# Variants of a minibinder against a histidine phosphatase family protein

The binder covered a largely hydrophobic surface near the C-terminus of a histidine phosphatase family protein from an Actinomycetes bacterium, where helical turns and loops lay beside a strand.

Target sequence: MTQPRRVVFWRHGRTDWNASGRFQGQANSDLDEVGIAQARAAAIELAKLKPVIVMSSDLKRAHDTALHLTNSLELEVVLDEGLRETHVGVWEGMFRADIEREHTEDLAQWIAGTNIRPGLHGETRTEVALRVRAAVDRGLACLEPGQTMVCVTHGASAMSGVASLLELPLEMWPVFWVMPNCSWSTVIEVPTPTGGNWRLFEYANKVPAS

Starting binder, 77 residues: MESRFRFEPEPVESEDDFGPPFRRPPDSDETELILRPPNPKLRVRVRVADPASSEDFREVVREFLEYVARNPELRRR

Structure prediction before any mutation:
Amino acid sequence: MTQPRRVVFWRHGRTDWNASGRFQGQANSDLDEVGIAQARAAAIELAKLKPVIVMSSDLKRAHDTALHLTNSLELEVVLDEGLRETHVGVWEGMFRADIEREHTEDLAQWIAGTNIRPGLHGETRTEVALRVRAAVDRGLACLEPGQTMVCVTHGASAMSGVASLLELPLEMWPVFWVMPNCSWSTVIEVPTPTGGNWRLFEYANKVPAS
Amino acid sequence: MESRFRFEPEPVESEDDFGPPFRRPPDSDETELILRPPNPKLRVRVRVADPASSEDFREVVREFLEYVARNPELRRR
Repeated sequence: MTQPRRVVFWRHGRTDWNASGRFQGQANSDLDEVGIAQARAAAIELAKLKPVIVMSSDLKRAHDTALHLTNSLELEVVLDEGLRETHVGVWEGMFRADIEREHTEDLAQWIAGTNIRPGLHGETRTEVALRVRAAVDRGLACLEPGQTMVCVTHGASAMSGVASLLELPLEMWPVFWVMPNCSWSTVIEVPTPTGGNWRLFEYANKVPAS
Repeated sequence: MESRFRFEPEPVESEDDFGPPFRRPPDSDETELILRPPNPKLRVRVRVADPASSEDFREVVREFLEYVARNPELRRR
């Protein structure tokens, strides 16, 4: 095969919980006015890639972001719970400052990329990566050579998807800065006789400020 | 001292100050990565030839860790 497939990981627009430093996990927070503007602007750029599949986390902030893209393309959003953000246990809804005070060591370990359960009973990074990769693979099963798929997702989940396709070991993930709200990263498949080899085309791209 | 990568440290002004990534010009053959040193007040930009393979990432990470080791300001807490 000589035509690469492309997977775009698109982080949802800003929410008021992002703006106030609250951990969202799988809570259904709403895009704020900045987030809506971000989604509208990013969708214009992403539409130029002519995606044929738009998958999204079913969490409201991601689904609402995806609709800015699909409405302009006459596509339906394919919802997939595998693209959800990390379940963060009791950290859901907590301000980061309170987590840092009350769960000091666990938060430090989670930020450092250690495979612990955030919020006492949340998902490990490995568990998130497995379900995100499964969701990506479900979309890839419907993606033909030369076509582009957009996966609308979240911060930690987008990193796990990129890292999973690039086959990066877990200890390398914390080296990469978190993707900003509404930024996107693109991974392309370089076909080989024995299968695909995914490569990073762009990381955390976003609408220029100027 | 032979590095294939040019690491460019810059200050982080807030948690939300990620800055815009390098916007890819239409004919560019590079992508930009933003890397996280131990010092949370800094971030490091690096450009790699695109498309970047898994091996390119391993090399970037290896050289980045060596760069951090040689530059104490990147390790300050």

The binder's second strand paired with the target backbone at Val175 and Trp177. Its helix faced target Leu168, Met172 and Phe176, and the loop before that helix met target Arg199 through Phe201. All structures and outcomes here were computed, with no measurement behind them. Each trial edited the baseline, meaning the best design up to that point.

Trial 1. The edit was V61T, and predicted binding worsened. In the binder's helix, Val61 had rested against target Met172, Val175 and Phe176, whereas the threonine variant could not be placed reliably. A hydroxyl probably suited this greasy patch less than the methyl it replaced.

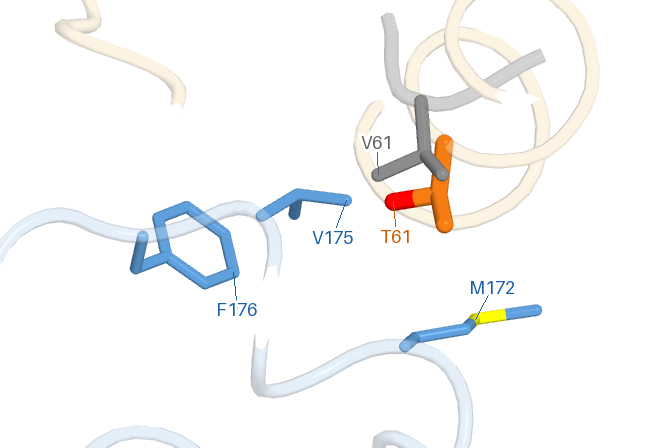
V61T beside target Met172, Val175 and Phe176, with the old side chain gray, the new one orange and target residues blue. Here and below, any dashes link polar atoms that lie close in one sampled model; the discussion ignores those that don't recur across predictions.

Trial 2. L33F+V61M was flagged for a possible loss of predicted affinity. Binder Leu33, on the second strand, had contacted target Phe176 and Tyr203, sharing Phe176 with binder Val61. No dependable complex emerged. The larger side chains may have crowded the interface, but their effects were not separated.

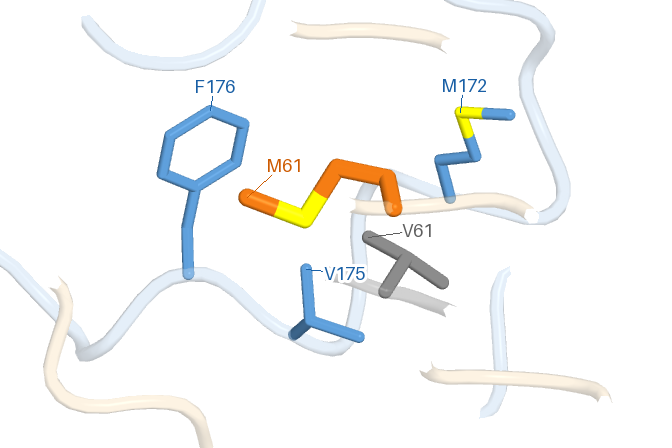
V61M with target Met172, Val175 and Phe176.

Trial 3. L35V likely made the binder much looser than the baseline, by prediction. Leu35, on the second strand, had lain against target Val175 and Phe176, and with valine the binding arrangement became uncertain. The site apparently needed leucine's hydrophobic reach.

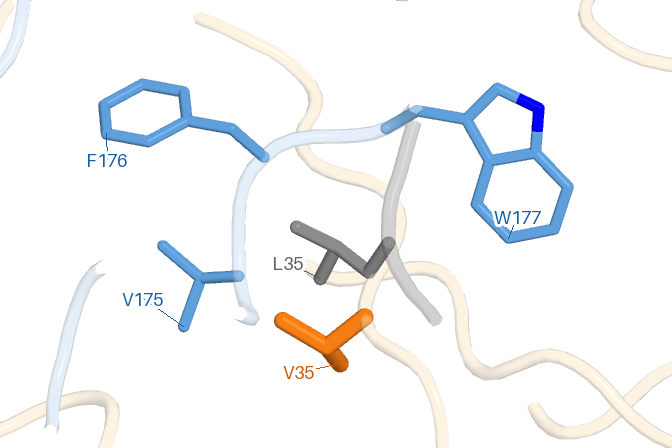
L35V with target Val175, Phe176 and Trp177.

Trial 4. Summed up briefly, I34V+L65R was far better in predicted binding, and it became the baseline. On the second strand, Val34 preserved isoleucine's backbone hydrogen bond and packing with target Trp177. In the helix, Leu65 had made no lasting target contact, while Arg65 grazed target Glu171 and Val175. A positive charge near that glutamate may have helped, though neither edit was tested alone.

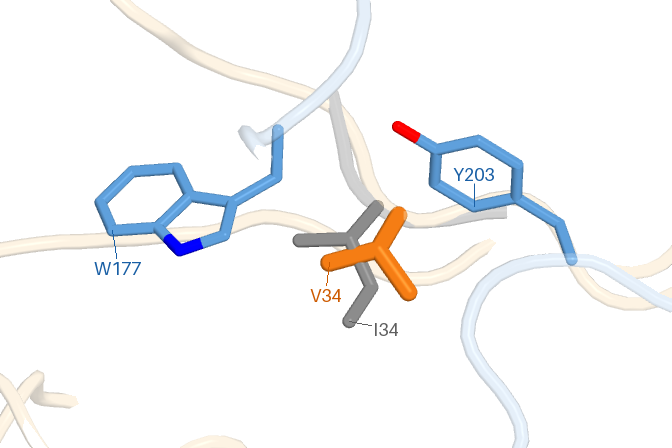
I34V with target Trp177 and Tyr203.

Trial 5. After D50A, the binder was predicted to hold the target more tightly, and the edit was kept. Loop residue Asp50 had no consistent target contact in the baseline, and Ala50 only brushed target Leu200 and Phe201. Removing a charge beside those nonpolar residues seemed a likelier cause than added packing.

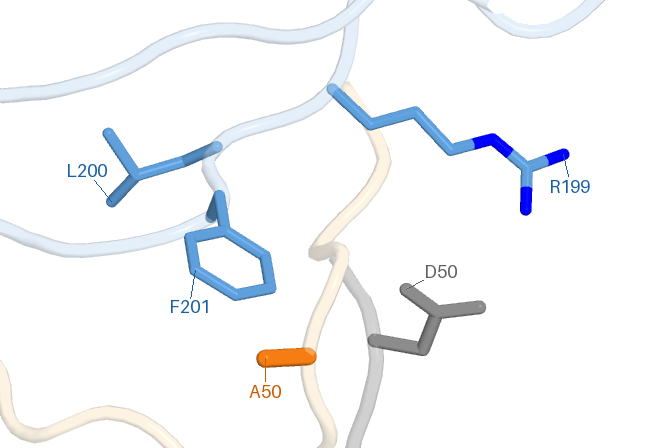
D50A with target Arg199, Leu200 and Phe201.

Trial 6. As a result of L35N, computed affinity decreased. Asn35 still met target Val175 but no longer Phe176, and binder Phe18 lost its contact with target Ala204. Together with the valine result, this suggested that the strand position needed both length and nonpolar character.

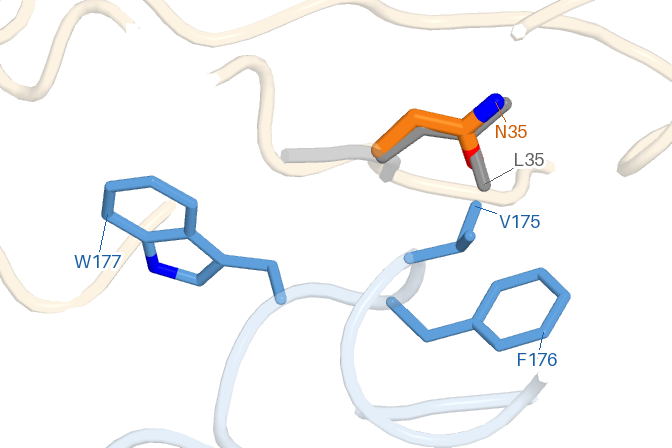
L35N with target Val175, Phe176 and Trp177.

Trial 7. The edit examined was F18E, and predicted binding held. Loop residue Phe18 had contacted target Trp177, Pro180, Tyr203 and Ala204. Glu18 retained only Pro180 of these but formed a salt bridge with target Lys206, which may have offset the lost packing. The baseline stayed.

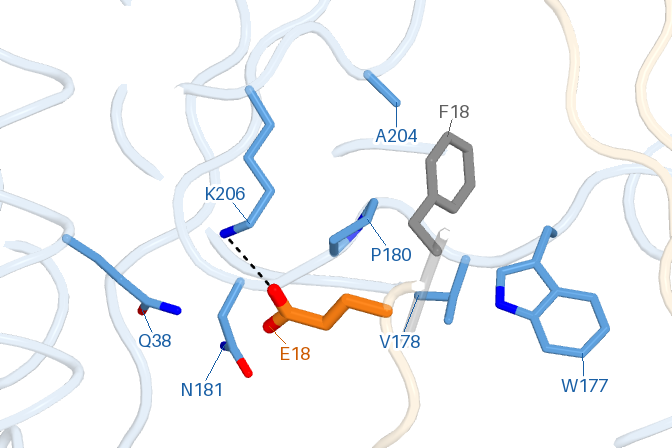
F18E with target residues including Trp177, Pro180, Ala204 and Lys206.

Trial 8. P21S was flagged as possibly making no difference to predicted affinity, and was not kept. Pro21 had leaned on target Lys206 and Pro208, whereas Ser21 found no stable partner. Those loop contacts appeared to contribute little.

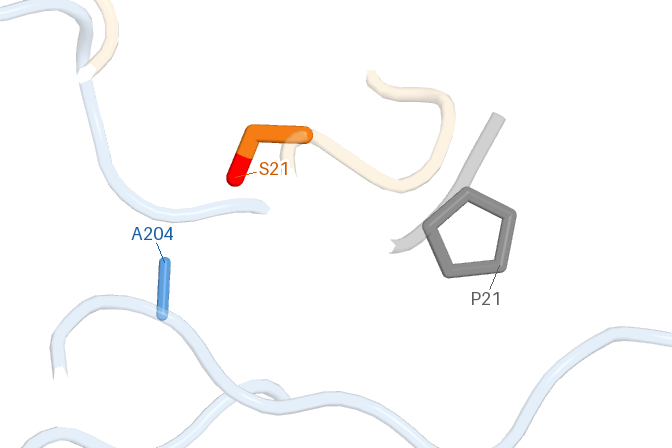
P21S near target Ala204, with the old binder laid onto the new pose.

Trial 9. P51W likely made a looser binder than the baseline, as modelled. Pro51, in the loop before the helix, had sat against target Ile188 and Arg199. Trp51 kept both, reached target Val190 and Phe201, and added backbone hydrogen bonds with Arg199 and Leu200. These richer contacts did not explain the loss; proline's restraint on the loop may have mattered more.

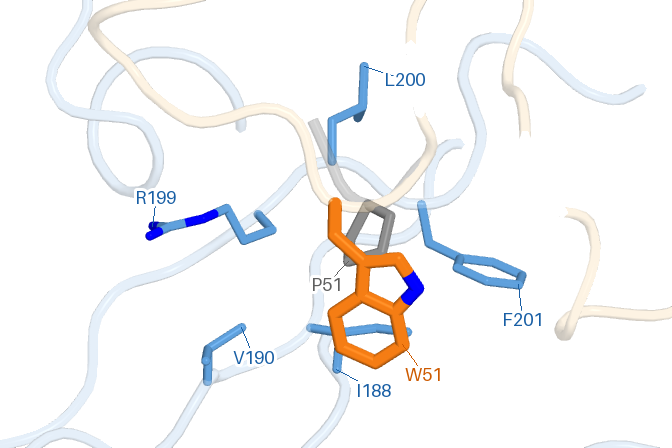
P51W with target Ile188, Val190 and Arg199 through Phe201.

Trial 10. In a word, the prediction for L42Y was neutral. On the third strand, leucine and tyrosine alike only skimmed target Trp177, so the ring probably had little to engage. The baseline was unchanged.

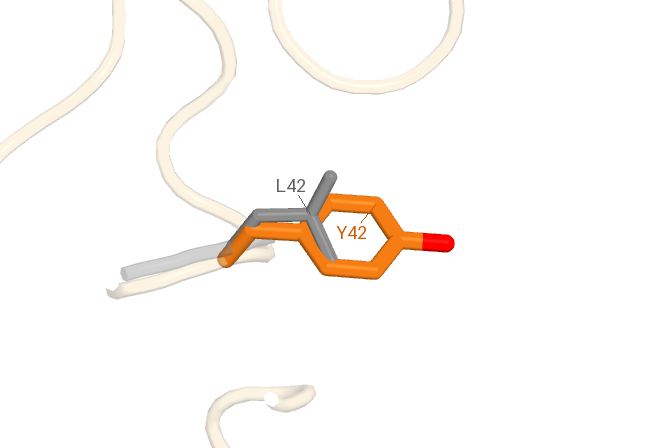
L42Y, with no target residue close enough to be drawn.

Trial 11. After P51L, the modelled binder held on more loosely than the baseline. Leu51 kept target Arg199 but lost Ile188, and the backbone bond to target Leu200 shifted from binder Ala52 to Leu51. Binder Thr31 and Ser54 gained hydrogen bonds to the target backbone at Phe201 and Glu167, respectively. The rearrangement again suggested that proline set the loop's shape.

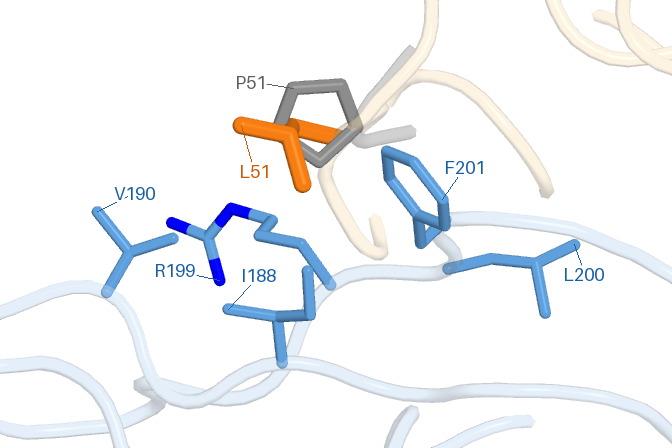
P51L with target Ile188, Val190 and Arg199 through Phe201.

Trial 12. With F57Y, expected affinity fell. Helix residue Phe57 had nestled among target Leu166, Leu168, Phe176 and Leu200, and Tyr57 kept all but Leu166. The added hydroxyl probably brought unwelcome polarity and length into this hydrophobic pocket.

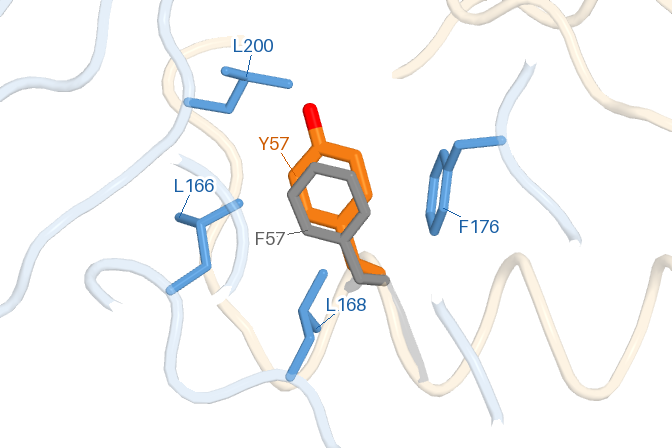
F57Y with target Leu166, Leu168, Phe176 and Leu200.

Trial 13. The edits were P51I+S53Y, and predicted binding worsened greatly. In the loop, Ile51 lost proline's contacts with target Ile188 and Arg199, while Tyr53 met target Phe201 in place of serine's partner, Arg199. Binder Arg36 gained packing with target Val175, but Phe18 lost target Ala204, Leu33 lost target Tyr203, and Val34 lost its backbone bond to target Trp177. The pair thus seemed to disturb even the strand pairing.

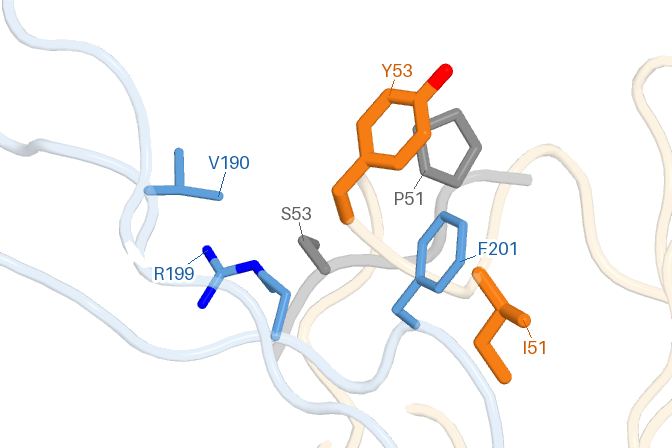
P51I+S53Y near target Val190, Arg199 and Phe201, with the old binder laid onto the new pose.

Trial 14. S54D drew a flag for a possible drop in computed affinity. Ser54, early in the helix, had hydrogen-bonded to the backbone of target Leu166, whereas Asp54 made only glancing contact with target Leu166 and Leu168. A carboxylate presumably could not replace the hydroxyl as a hydrogen-bond donor.

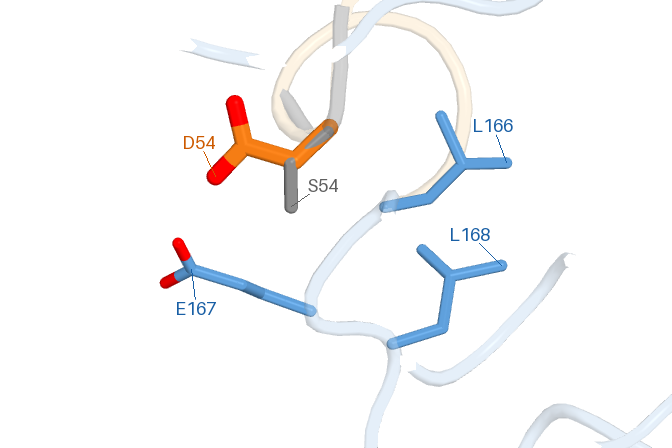
S54D with target Leu166, Glu167 and Leu168.

Trial 15. R24K+F57E was predicted to make the binder far looser. In the loop, Lys24 still touched target Phe201 but lacked arginine's bond to its backbone. Glu57 kept packing only with target Leu166 and bonded to the backbone of Leu200. Binder Phe18 lost target Trp177, Pro180 and Ala204, Phe22 gained a backbone bond with target Lys206, and Arg23 formed a salt bridge with target Glu45 near the like-charged Lys48. Charge in the hydrophobic pocket was a plausible cause, though it was not isolated.

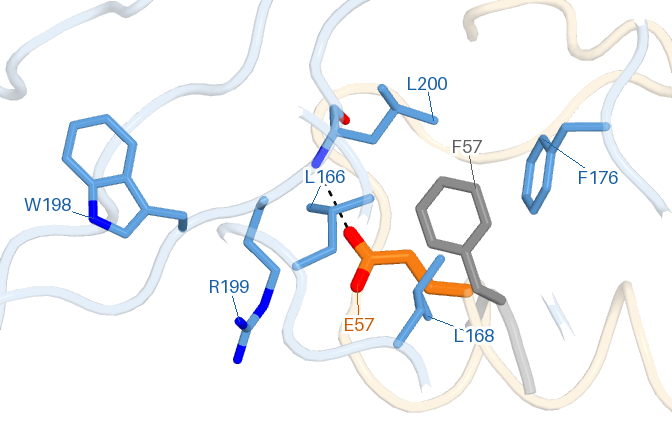
F57E with target residues including Leu166, Leu168, Phe176 and Leu200.

Trial 16. The one-word verdict on V61M, for predicted binding, was worse. Met61 kept target Met172 and Val175 but lost Phe176. Along the same helix, Ser54 lost its bond to target Leu166, and Arg65 lost the hydrogen bond and salt bridge it had by then formed with target Glu171. The longer side chain may have displaced the helix.

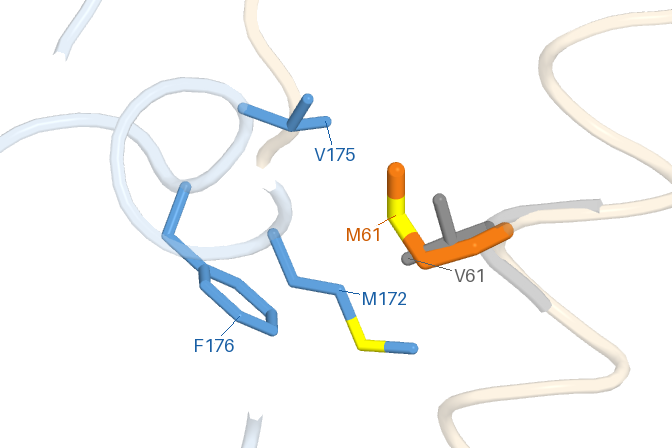
V61M with target Met172, Val175 and Phe176.

Trial 17. After F57L, the binder was computed to grip the target more tightly, and this variant became the baseline. Leu57 retained target Leu168 and Leu200 while giving up Leu166 and Phe176, so contacts alone did not explain the gain. A smaller side chain that remained nonpolar may have let the helix seat more comfortably.

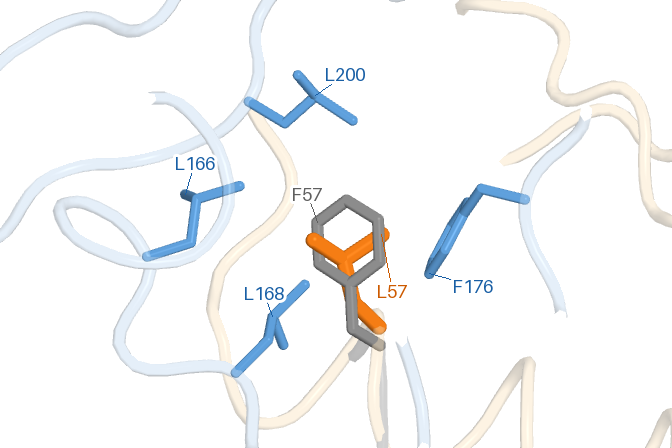
F57L with target Leu166, Leu168, Phe176 and Leu200.

Trial 18. With P21S+A50G, predicted affinity held, and the baseline stayed. Ser21 traded proline's packing on target Lys206 and Pro208 for faint contact with Asn205 and Lys206, and Gly50 lost alanine's light touch on target Leu200 and Phe201. Binder Thr31 gained hydrogen bonds to the backbone of those last residues and packed against Leu200, while Arg58 lost target Pro169. The gains and losses may have cancelled.

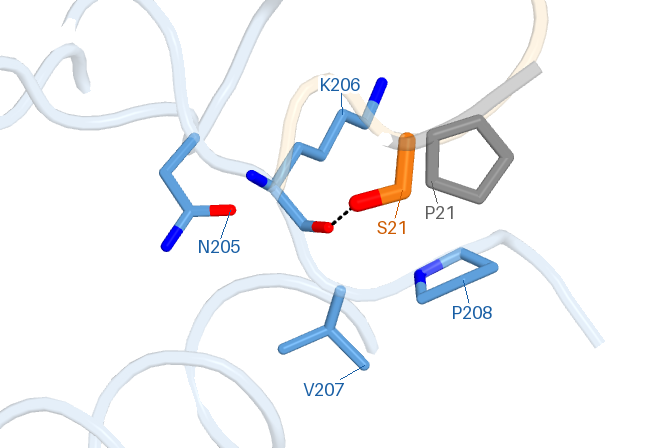
P21S with target Asn205 through Pro208.

The best design came from trial 17 and carried I34V+D50A+F57L+L65R. It was predicted to bind far better than the start, with a confidently modelled interface.

Final binder: MESRFRFEPEPVESEDDFGPPFRRPPDSDETELVLRPPNPKLRVRVRVAAPASSEDLREVVREFREYVARNPELRRR

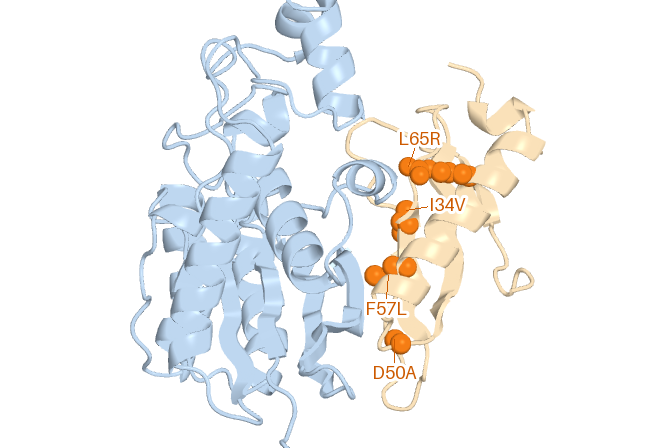
The whole final complex, with the target pale blue, the binder pale orange and side chains that differ from the start as orange spheres.

The predictions favored a binder that paired its backbone with target Trp177 and Val175 through positions 34 and 36, with Leu35 between them covering target Val175 and Phe176. On the helix they favored modestly sized nonpolar residues: Leu57 against target Leu168 and Leu200, and Val61 against target Met172, Val175 and Phe176. Polar contacts flanked this core, from Ser54 to the target backbone and from Arg65 to target Glu171, although Arg65 was only introduced together with Val34. The preceding loop did best with Pro51 and a small, uncharged residue at 50, while binder positions 18, 21 and 42 tolerated the changes tried. The predictions disfavored a shorter or polar residue at 35, replacement of Pro51, aspartate at 54, and added polarity or bulk at 57 or 61.